The site on this DUF2203 domain-containing protein, from an unclassified Chloroflexota bacterium, mixes nonpolar side chains with acidic and basic ones across helices, strands and loops. A binder has to cover that surface without stranding polar groups away from water. Structures and outcomes here all come from computational prediction, with nothing measured at the bench.

Target: MPTFTRSQAEATLPKIRPLLEDLQRRKASYDRRPTDPVAQEINALLLEIARFGAEVKDPDKGLIDFRTTRRGREVYLCWQLGDGDRISYWHDLETGFAGRKLIED

Starting 85-residue minibinder: MSKLLERLAEELKALGYEFEELTVTPVNEEGESRSFFVQVTFRGEDGSTLVVSLLMNRRELEENLDRFDIYFEDVMEEVRRIARQ

Computed backbone of the complex, before any changes:
Amino acid sequence: MPTFTRSQAEATLPKIRPLLEDLQRRKASYDRRPTDPVAQEINALLLEIARFGAEVKDPDKGLIDFRTTRRGREVYLCWQLGDGDRISYWHDLETGFAGRKLIED
Amino acid sequence: MSKLLERLAEELKALGYEFEELTVTPVNEEGESRSFFVQVTFRGEDGSTLVVSLLMNRRELEENLDRFDIYFEDVMEEVRRIARQ
């Protein structure tokens, strides 16, 4: 799947959410005491999340983006732990989380 | 871990994705920055993209530099600069 609709991205969240929560916990442990086994666990989680098509942008916040098309151009759907069951935000490829905008469609 | 980027690139090439961009961000720079958050972008034949994020220590990053140097020269120069800080 090269790009996602909002609905397709939302459908991955029940499976990705527990992975992001685990990633967040293991990243906090790694920051306190970095060891190779914990780094390997983090990378296994990052790869598992990537197989759903989500791009992890901040493991500490559980922040992910999905590639989508909006009005003829490629942008990101943006979601993080705490956002709930809906993906409510998007941003351009270059602006990141700080430039995210509410989806009003 | 040292072979992870090579295996990923090979798997994605078999699926029609070619490397496009690598971005490196140091993690936990206050006194003990020992690793890097690496984002690798691949471009598919249909124009789609896929970004993979990985955590690497300095040694792992340097080993992957050796394998990707010829293909990612401009990006690798920036990665080497960050890795030596």
């Amino acid at each position: 799947m090269p790009t996602f609709t909002r609905s397709q991205a939302e459908a991955t969240l029940p499976k990705i959410r527990p992975l992001l929560e685990d990633l967040q916990r293991r990243k906090a442990s790694y920051d306190r005491r970095p060891t190779d086994p914990v780094a390997q666990e983090i990378n296994a989680l990052l790869l598992e999340i990537a197989r759903f098509g989500a791009e992890v942008k901040d493991p500490d916040k559980g922040l992910i983006d999905f590639r989508t098309t909006r009005r003829g151009r490629e942008v990101y759907l943006c979601w993080q732990l705490g956002d709930g069951d809906r993906i409510s935000y998007w941003h351009d490829l270059e602006t990141g989380f700080a430039g995210r905008k509410l989806i009003e469609d | 871990m040292s072979k992870l980027l090579e295996r990923l690139a090979e798997e994605l090439k078999a699926l029609g994705y070619e490397f496009e961009e690598l971005t490196v961000t140091p993690v936990n720079e206050e006194g003990e920055s020992r690793s890097f958050f690496v984002q690798v972008t691949f471009r598919g034949e249909d124009g789609s993209t896929l970004v993979v994020s990985l955590l690497m220590n300095r040694r792992e990053l340097e080993e992957n530099l050796d394998r990707f140097d010829i293909y990612f020269e401009d990006v690798m120069e920036e990665v080497r600069r960050i890795a030596r800080q």

Each mutant is built on the baseline, the best design so far. Residues belong to the binder unless labelled as the target's.

## Mutant 1

M1H+S53F replaces Met1, which rests on target Asn43, and strand residue Ser53, which hydrogen-bonds to the backbone of target Val56. The predicted effect on binding, judged against the baseline, is a reduction. No reliable complex emerges; a phenyl ring cannot supply serine's hydrogen bond, though either mutation could be responsible.

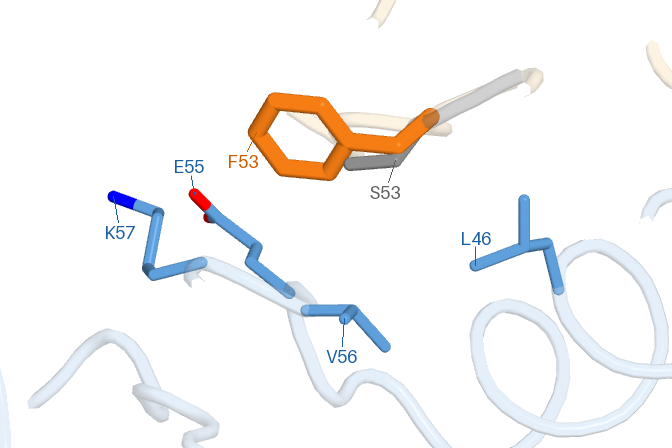
S53F near target Leu46 and Val56, with the old side chain gray, the new one orange and target residues blue. Dashes in these pictures mark polar contacts in a single prediction; the discussion ignores those that don't recur across predictions.

## Mutant 2

F37I+Q39E+D46M changes two strand residues and a loop. Phe37 lies against target Leu46, Val56 and Pro59, Gln39 hydrogen-bonds to the target's Val56 backbone, and Asp46 has no steady partner. Carrying these mutations, the binder is predicted to be impaired. Its placement becomes uncertain, perhaps because isoleucine covers less surface than the ring.

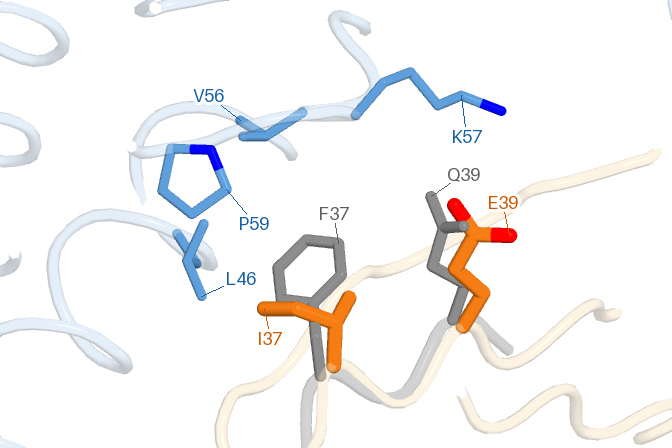
F37I+Q39E beside target Leu46, Val56 and Pro59.

## Mutant 3

F37Y+S53F alters the same ring and the serine bonded to target Val56. Modelled with the target, this mutant is seemingly a weaker binder. It finds no dependable position, and both enlarged side chains may crowd the target's strand.

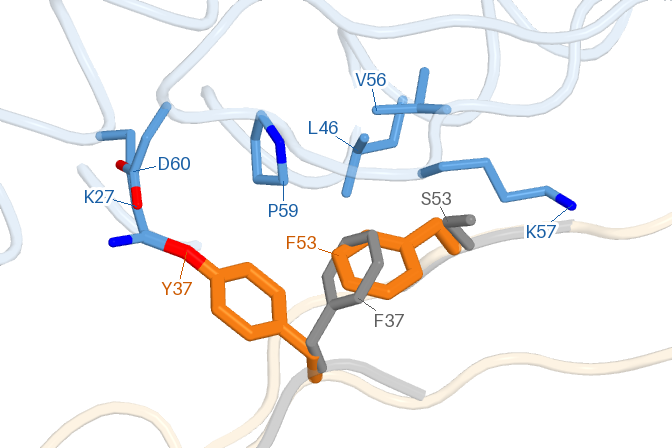
F37Y+S53F with target Leu46, Val56 and Pro59.

## Mutant 4

S53E+L55F changes that serine and strand residue Leu55, which contacts target Tyr30, Ala39 and Ile42 and bonds through its backbone to target Asn43. The computed effect is reduced binding. The complex is poorly defined; a buried charge or an oversized ring could explain this.

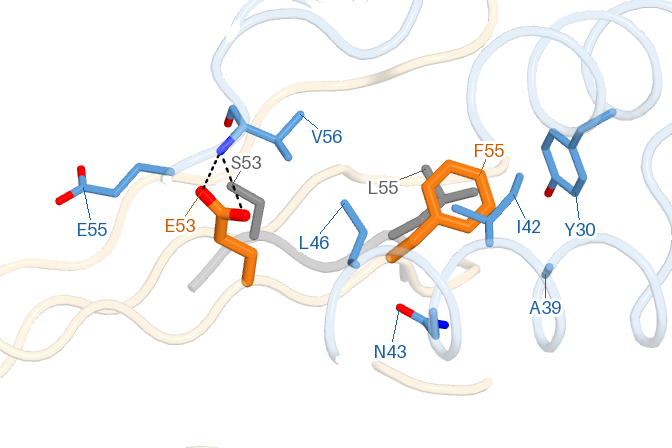
S53E+L55F among target Tyr30, Ile42, Asn43 and Val56.

## Mutant 5

V51N+S53Y replaces Val51, lying on target Glu55, and again the serine two places along its strand. With this pair, the binder is impaired in predicted binding. New contacts cannot be assigned. Every larger residue tried at 53 accompanies a loss, suggesting tight space, although none is tested alone.

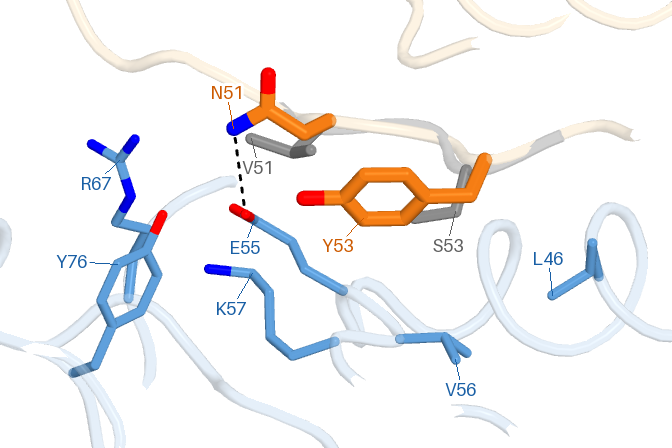
V51N+S53Y near target Glu55, Val56 and Arg67.

## Mutant 6

N28G+I82L changes loop residue Asn28, which grazes target Asp31, and helix residue Ile82, which has no stable contact. The modelled mutant seems no different as a binder, so the starting design remains the baseline. Neither new residue engages the target, consistent with peripheral positions.

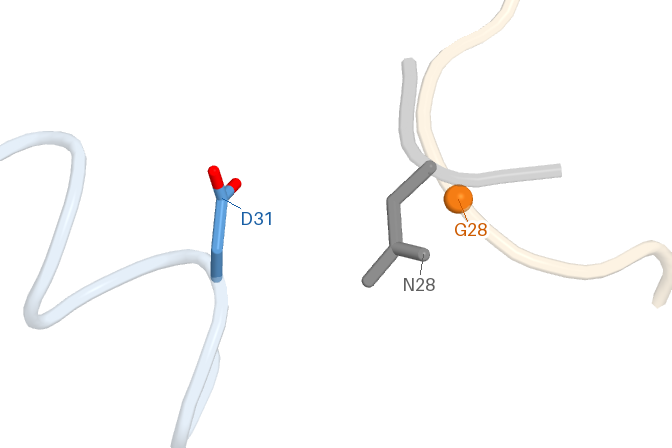
N28G beside target Asp31.

## Mutant 7

V38W+T49V alters two strands: Val38 has no steady target contact, while Thr49 touches and hydrogen-bonds to target Arg67. The predicted effect is an improvement, and both mutations enter the baseline. Val49 makes a backbone-to-backbone hydrogen bond with target Met1, and Trp38 finds no partner. Ser35 loses contact with target Tyr30, as does Leu54 with target Leu47, so the contacts do not clearly explain the gain.

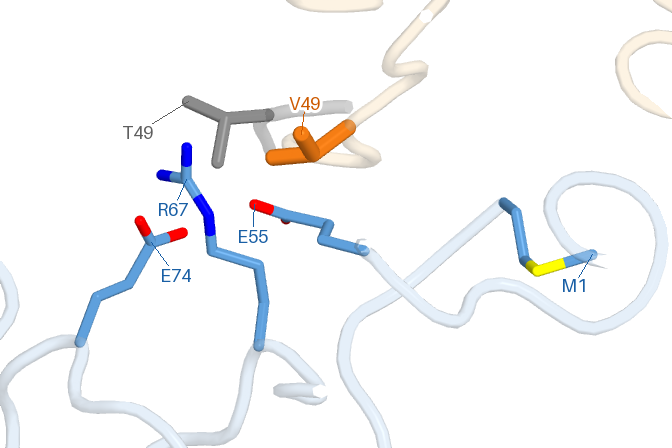
T49V with target Met1 and Arg67.

## Mutant 8

L55F+Y71F changes Leu55, against target Tyr30 and Ile42, and helix residue Tyr71, which contacts target Gln40 and hydrogen-bonds to target Asn43. Carrying both, the binder is expected to bind less well. No convincing arrangement appears. Extra bulk at 55 would fit mutant 4 too, but the missing tyrosine hydroxyl may also matter.

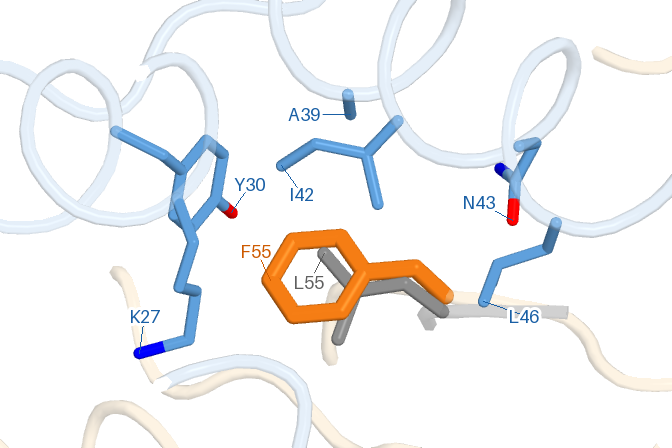
L55F among target Tyr30, Ala39, Ile42 and Asn43.

## Mutant 9

T25R+E78V replaces Thr25, a strand residue without a steady partner, and helix residue Glu78, salt-bridged to target Arg51. In the modelled complex this is seemingly a stronger binder, and it becomes the baseline. Arg25 hydrogen-bonds to the target's Lys57 backbone, Val78 covers target Leu47, Ala50 and Arg51, and the Ser35 and Leu54 contacts return. Added nonpolar burial, the new bond or both may outweigh the lost salt bridge.

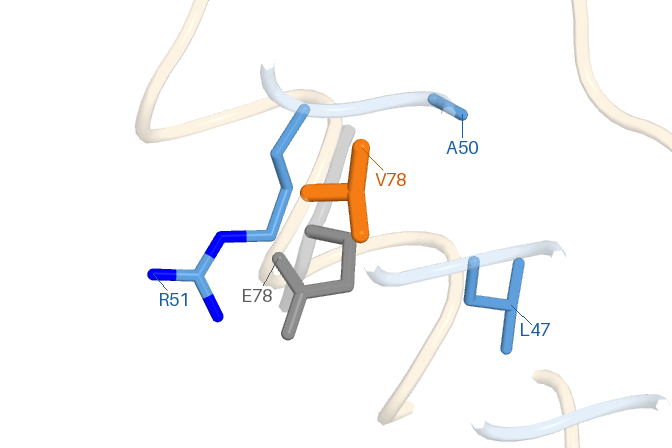
E78V facing target Leu47, Ala50 and Arg51.

## Mutant 10

R43V+V49A shortens strand residue Arg43, which pairs with target Glu74 near the like-charged target Arg67, and Val49, which leans on that target arginine. The computed effect is a large reduction in binding. Val43 makes no lasting contact, Ser35 leaves target Tyr30, and Ala49 bonds through its backbone to target Met1. Losing the salt bridge and valine's packing plausibly costs more than that bond returns.

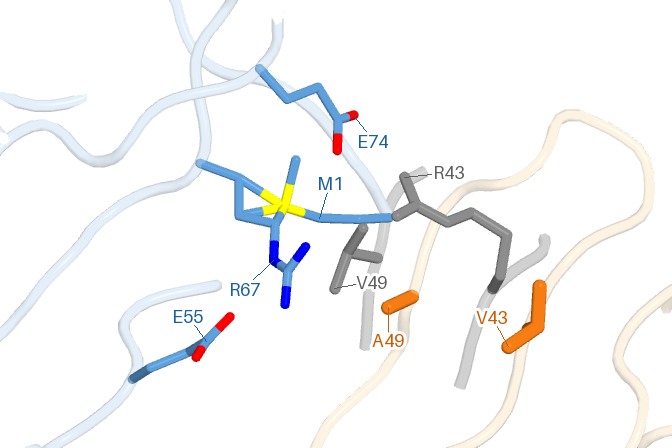
R43V+V49A near target Met1, Arg67 and Glu74.

## Mutant 11

Q39E+D74Q changes Gln39, bonded to the target's Val56 backbone, and helix residue Asp74, resting on target Leu47. The binder is about unchanged in predicted binding, and the baseline stays. Gln74 keeps the contact, while Glu39 only brushes target Val56, whose backbone now bonds to Arg25, possibly compensating. This tolerance hints that mutant 2 suffered from its other mutations, though the background differs.

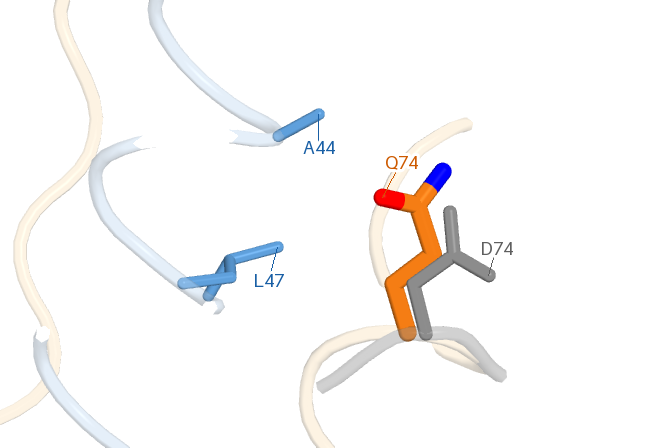
D74Q beside target Ala44 and Leu47.

## Mutant 12

L54N+R67N+Y71N removes Leu54 from target Asn43 and Leu47, the binder's loop Arg67 from a salt bridge with target Asp36, and Tyr71 from target Asn43. As modelled, the mutant seems a far weaker binder. Its position is unresolved; asparagines are probably too short and polar to cover this target helix.

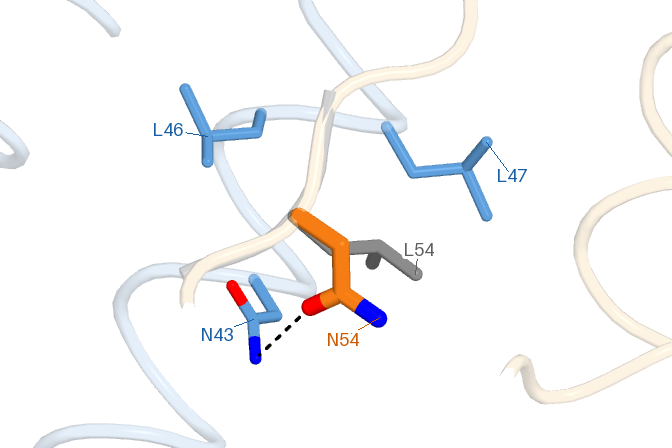
L54N with target Asn43, Leu46 and Leu47.

## Mutant 13

S35R+R43I replaces loop residue Ser35, hydrogen-bonded to target Tyr30, and Arg43, paired with target Glu74. The predicted effect is a steep drop in binding, with no trustworthy complex. Both mutants lacking Arg43 fare badly, pointing to its salt bridge without isolating it.

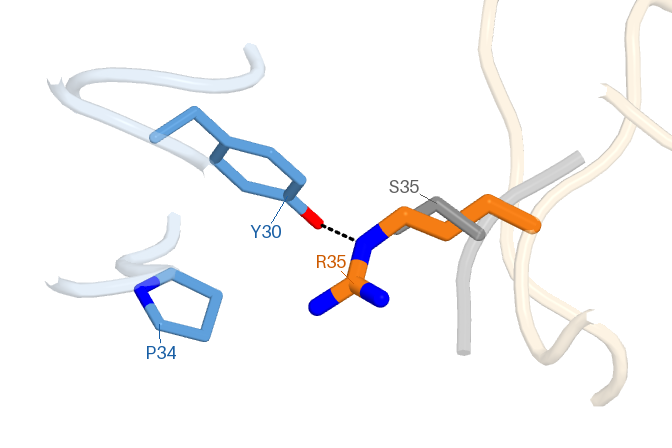
S35R near target Tyr30 and Pro34.

## Mutant 14

V27A+R81E changes loop residue Val27, touching target Lys27, and helix residue Arg81, pressed against the like-charged target Arg51. Carrying these, the binder is improved in computed binding, and both are kept. Glu81 forms a salt bridge with target Arg51. Ala27 makes only glancing contacts, but Glu29 reaches target Leu63 and Phe97, and Glu30 pairs with target Lys61. Relieved repulsion and a shifted loop may offset contacts lost at Ser35 and Leu54.

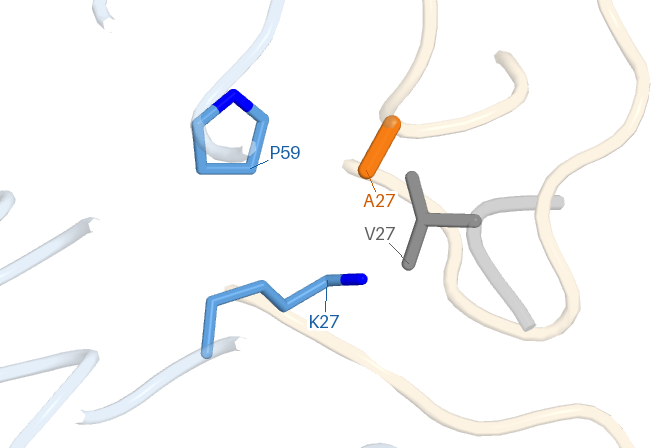
V27A with target Lys27 and Pro59.

## Mutant 15

E30N+I82E alters Glu30, paired with target Lys61 but near target Asp58, and Ile82, now against target Arg51. The modelled mutant appears to be a weaker binder and is dropped. Asn30 disengages and Glu82 scarcely reaches the arginine, so lost charge pairing and lost packing may both contribute.

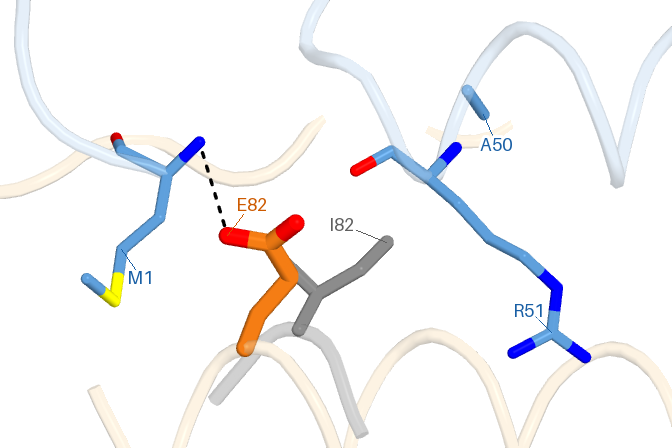
I82E near target Met1, Ala50 and Arg51.

## Mutant 16

N57P+E60W+I82L changes loop residue Asn57, skimming target Tyr30, helix residue Glu60, without a steady partner, and Ile82, on target Arg51. The predicted effect is an improvement, and all three are retained. Pro57 meets target Ala39, Trp60 grazes target Asp36, and Leu82 settles on target Gly53, while Asn28 and Glu29 gain contacts with target Asp58 and Lys57, respectively. Closer nonpolar packing may help, but I82L also appears in neutral mutant 6 and cannot be credited alone.

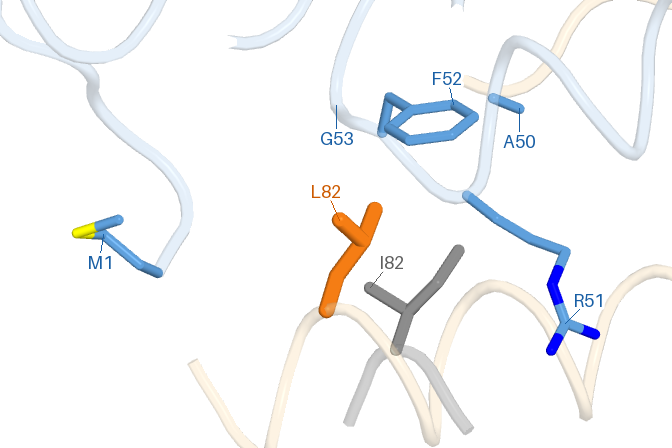
I82L beside target Arg51, Phe52 and Gly53.

## What the predictions favor

Mutant 16 is the best design, predicted to bind far better than the start. It carries T25R+V27A+V38W+T49V+N57P+E60W+E78V+R81E+I82L.

Final sequence: MSKLLERLAEELKALGYEFEELTVRPANEEGESRSFFWQVTFRGEDGSVLVVSLLMPRRWLEENLDRFDIYFEDVMEVVRELARQ

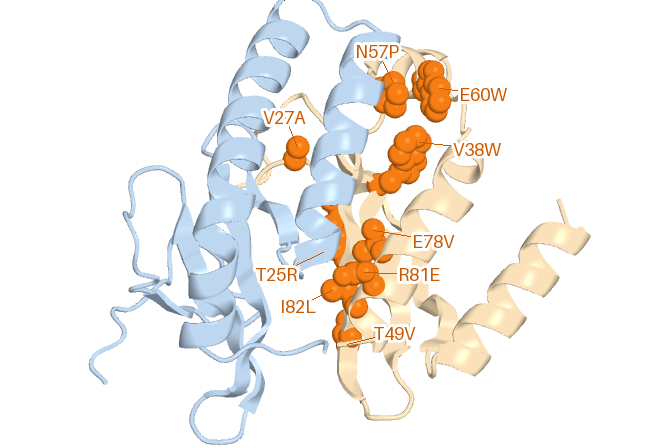
The final complex, with the target pale blue, the binder pale orange and side chains that differ from the start as orange spheres.

The predictions favor a largely nonpolar centre: Phe37 on target Val56 and Pro59, Val51 on target Glu55, Leu54 on target Leu47, and Leu55 among target Tyr30, Ala39 and Ile42. Tyr71 and the Leu55 backbone supply hydrogen bonds to target Asn43. Around this centre, they favor aliphatic side chains at 49, 78 and 82, proline at 57, arginine at 43, and glutamate at 30 and 81, the latter facing target Arg51.

They disfavor large residues at 53, phenylalanine at 55, isoleucine or tyrosine at 37, and short polar replacements at 51, 54 and 71. Because every mutant combines mutations, each single-position preference remains an inference.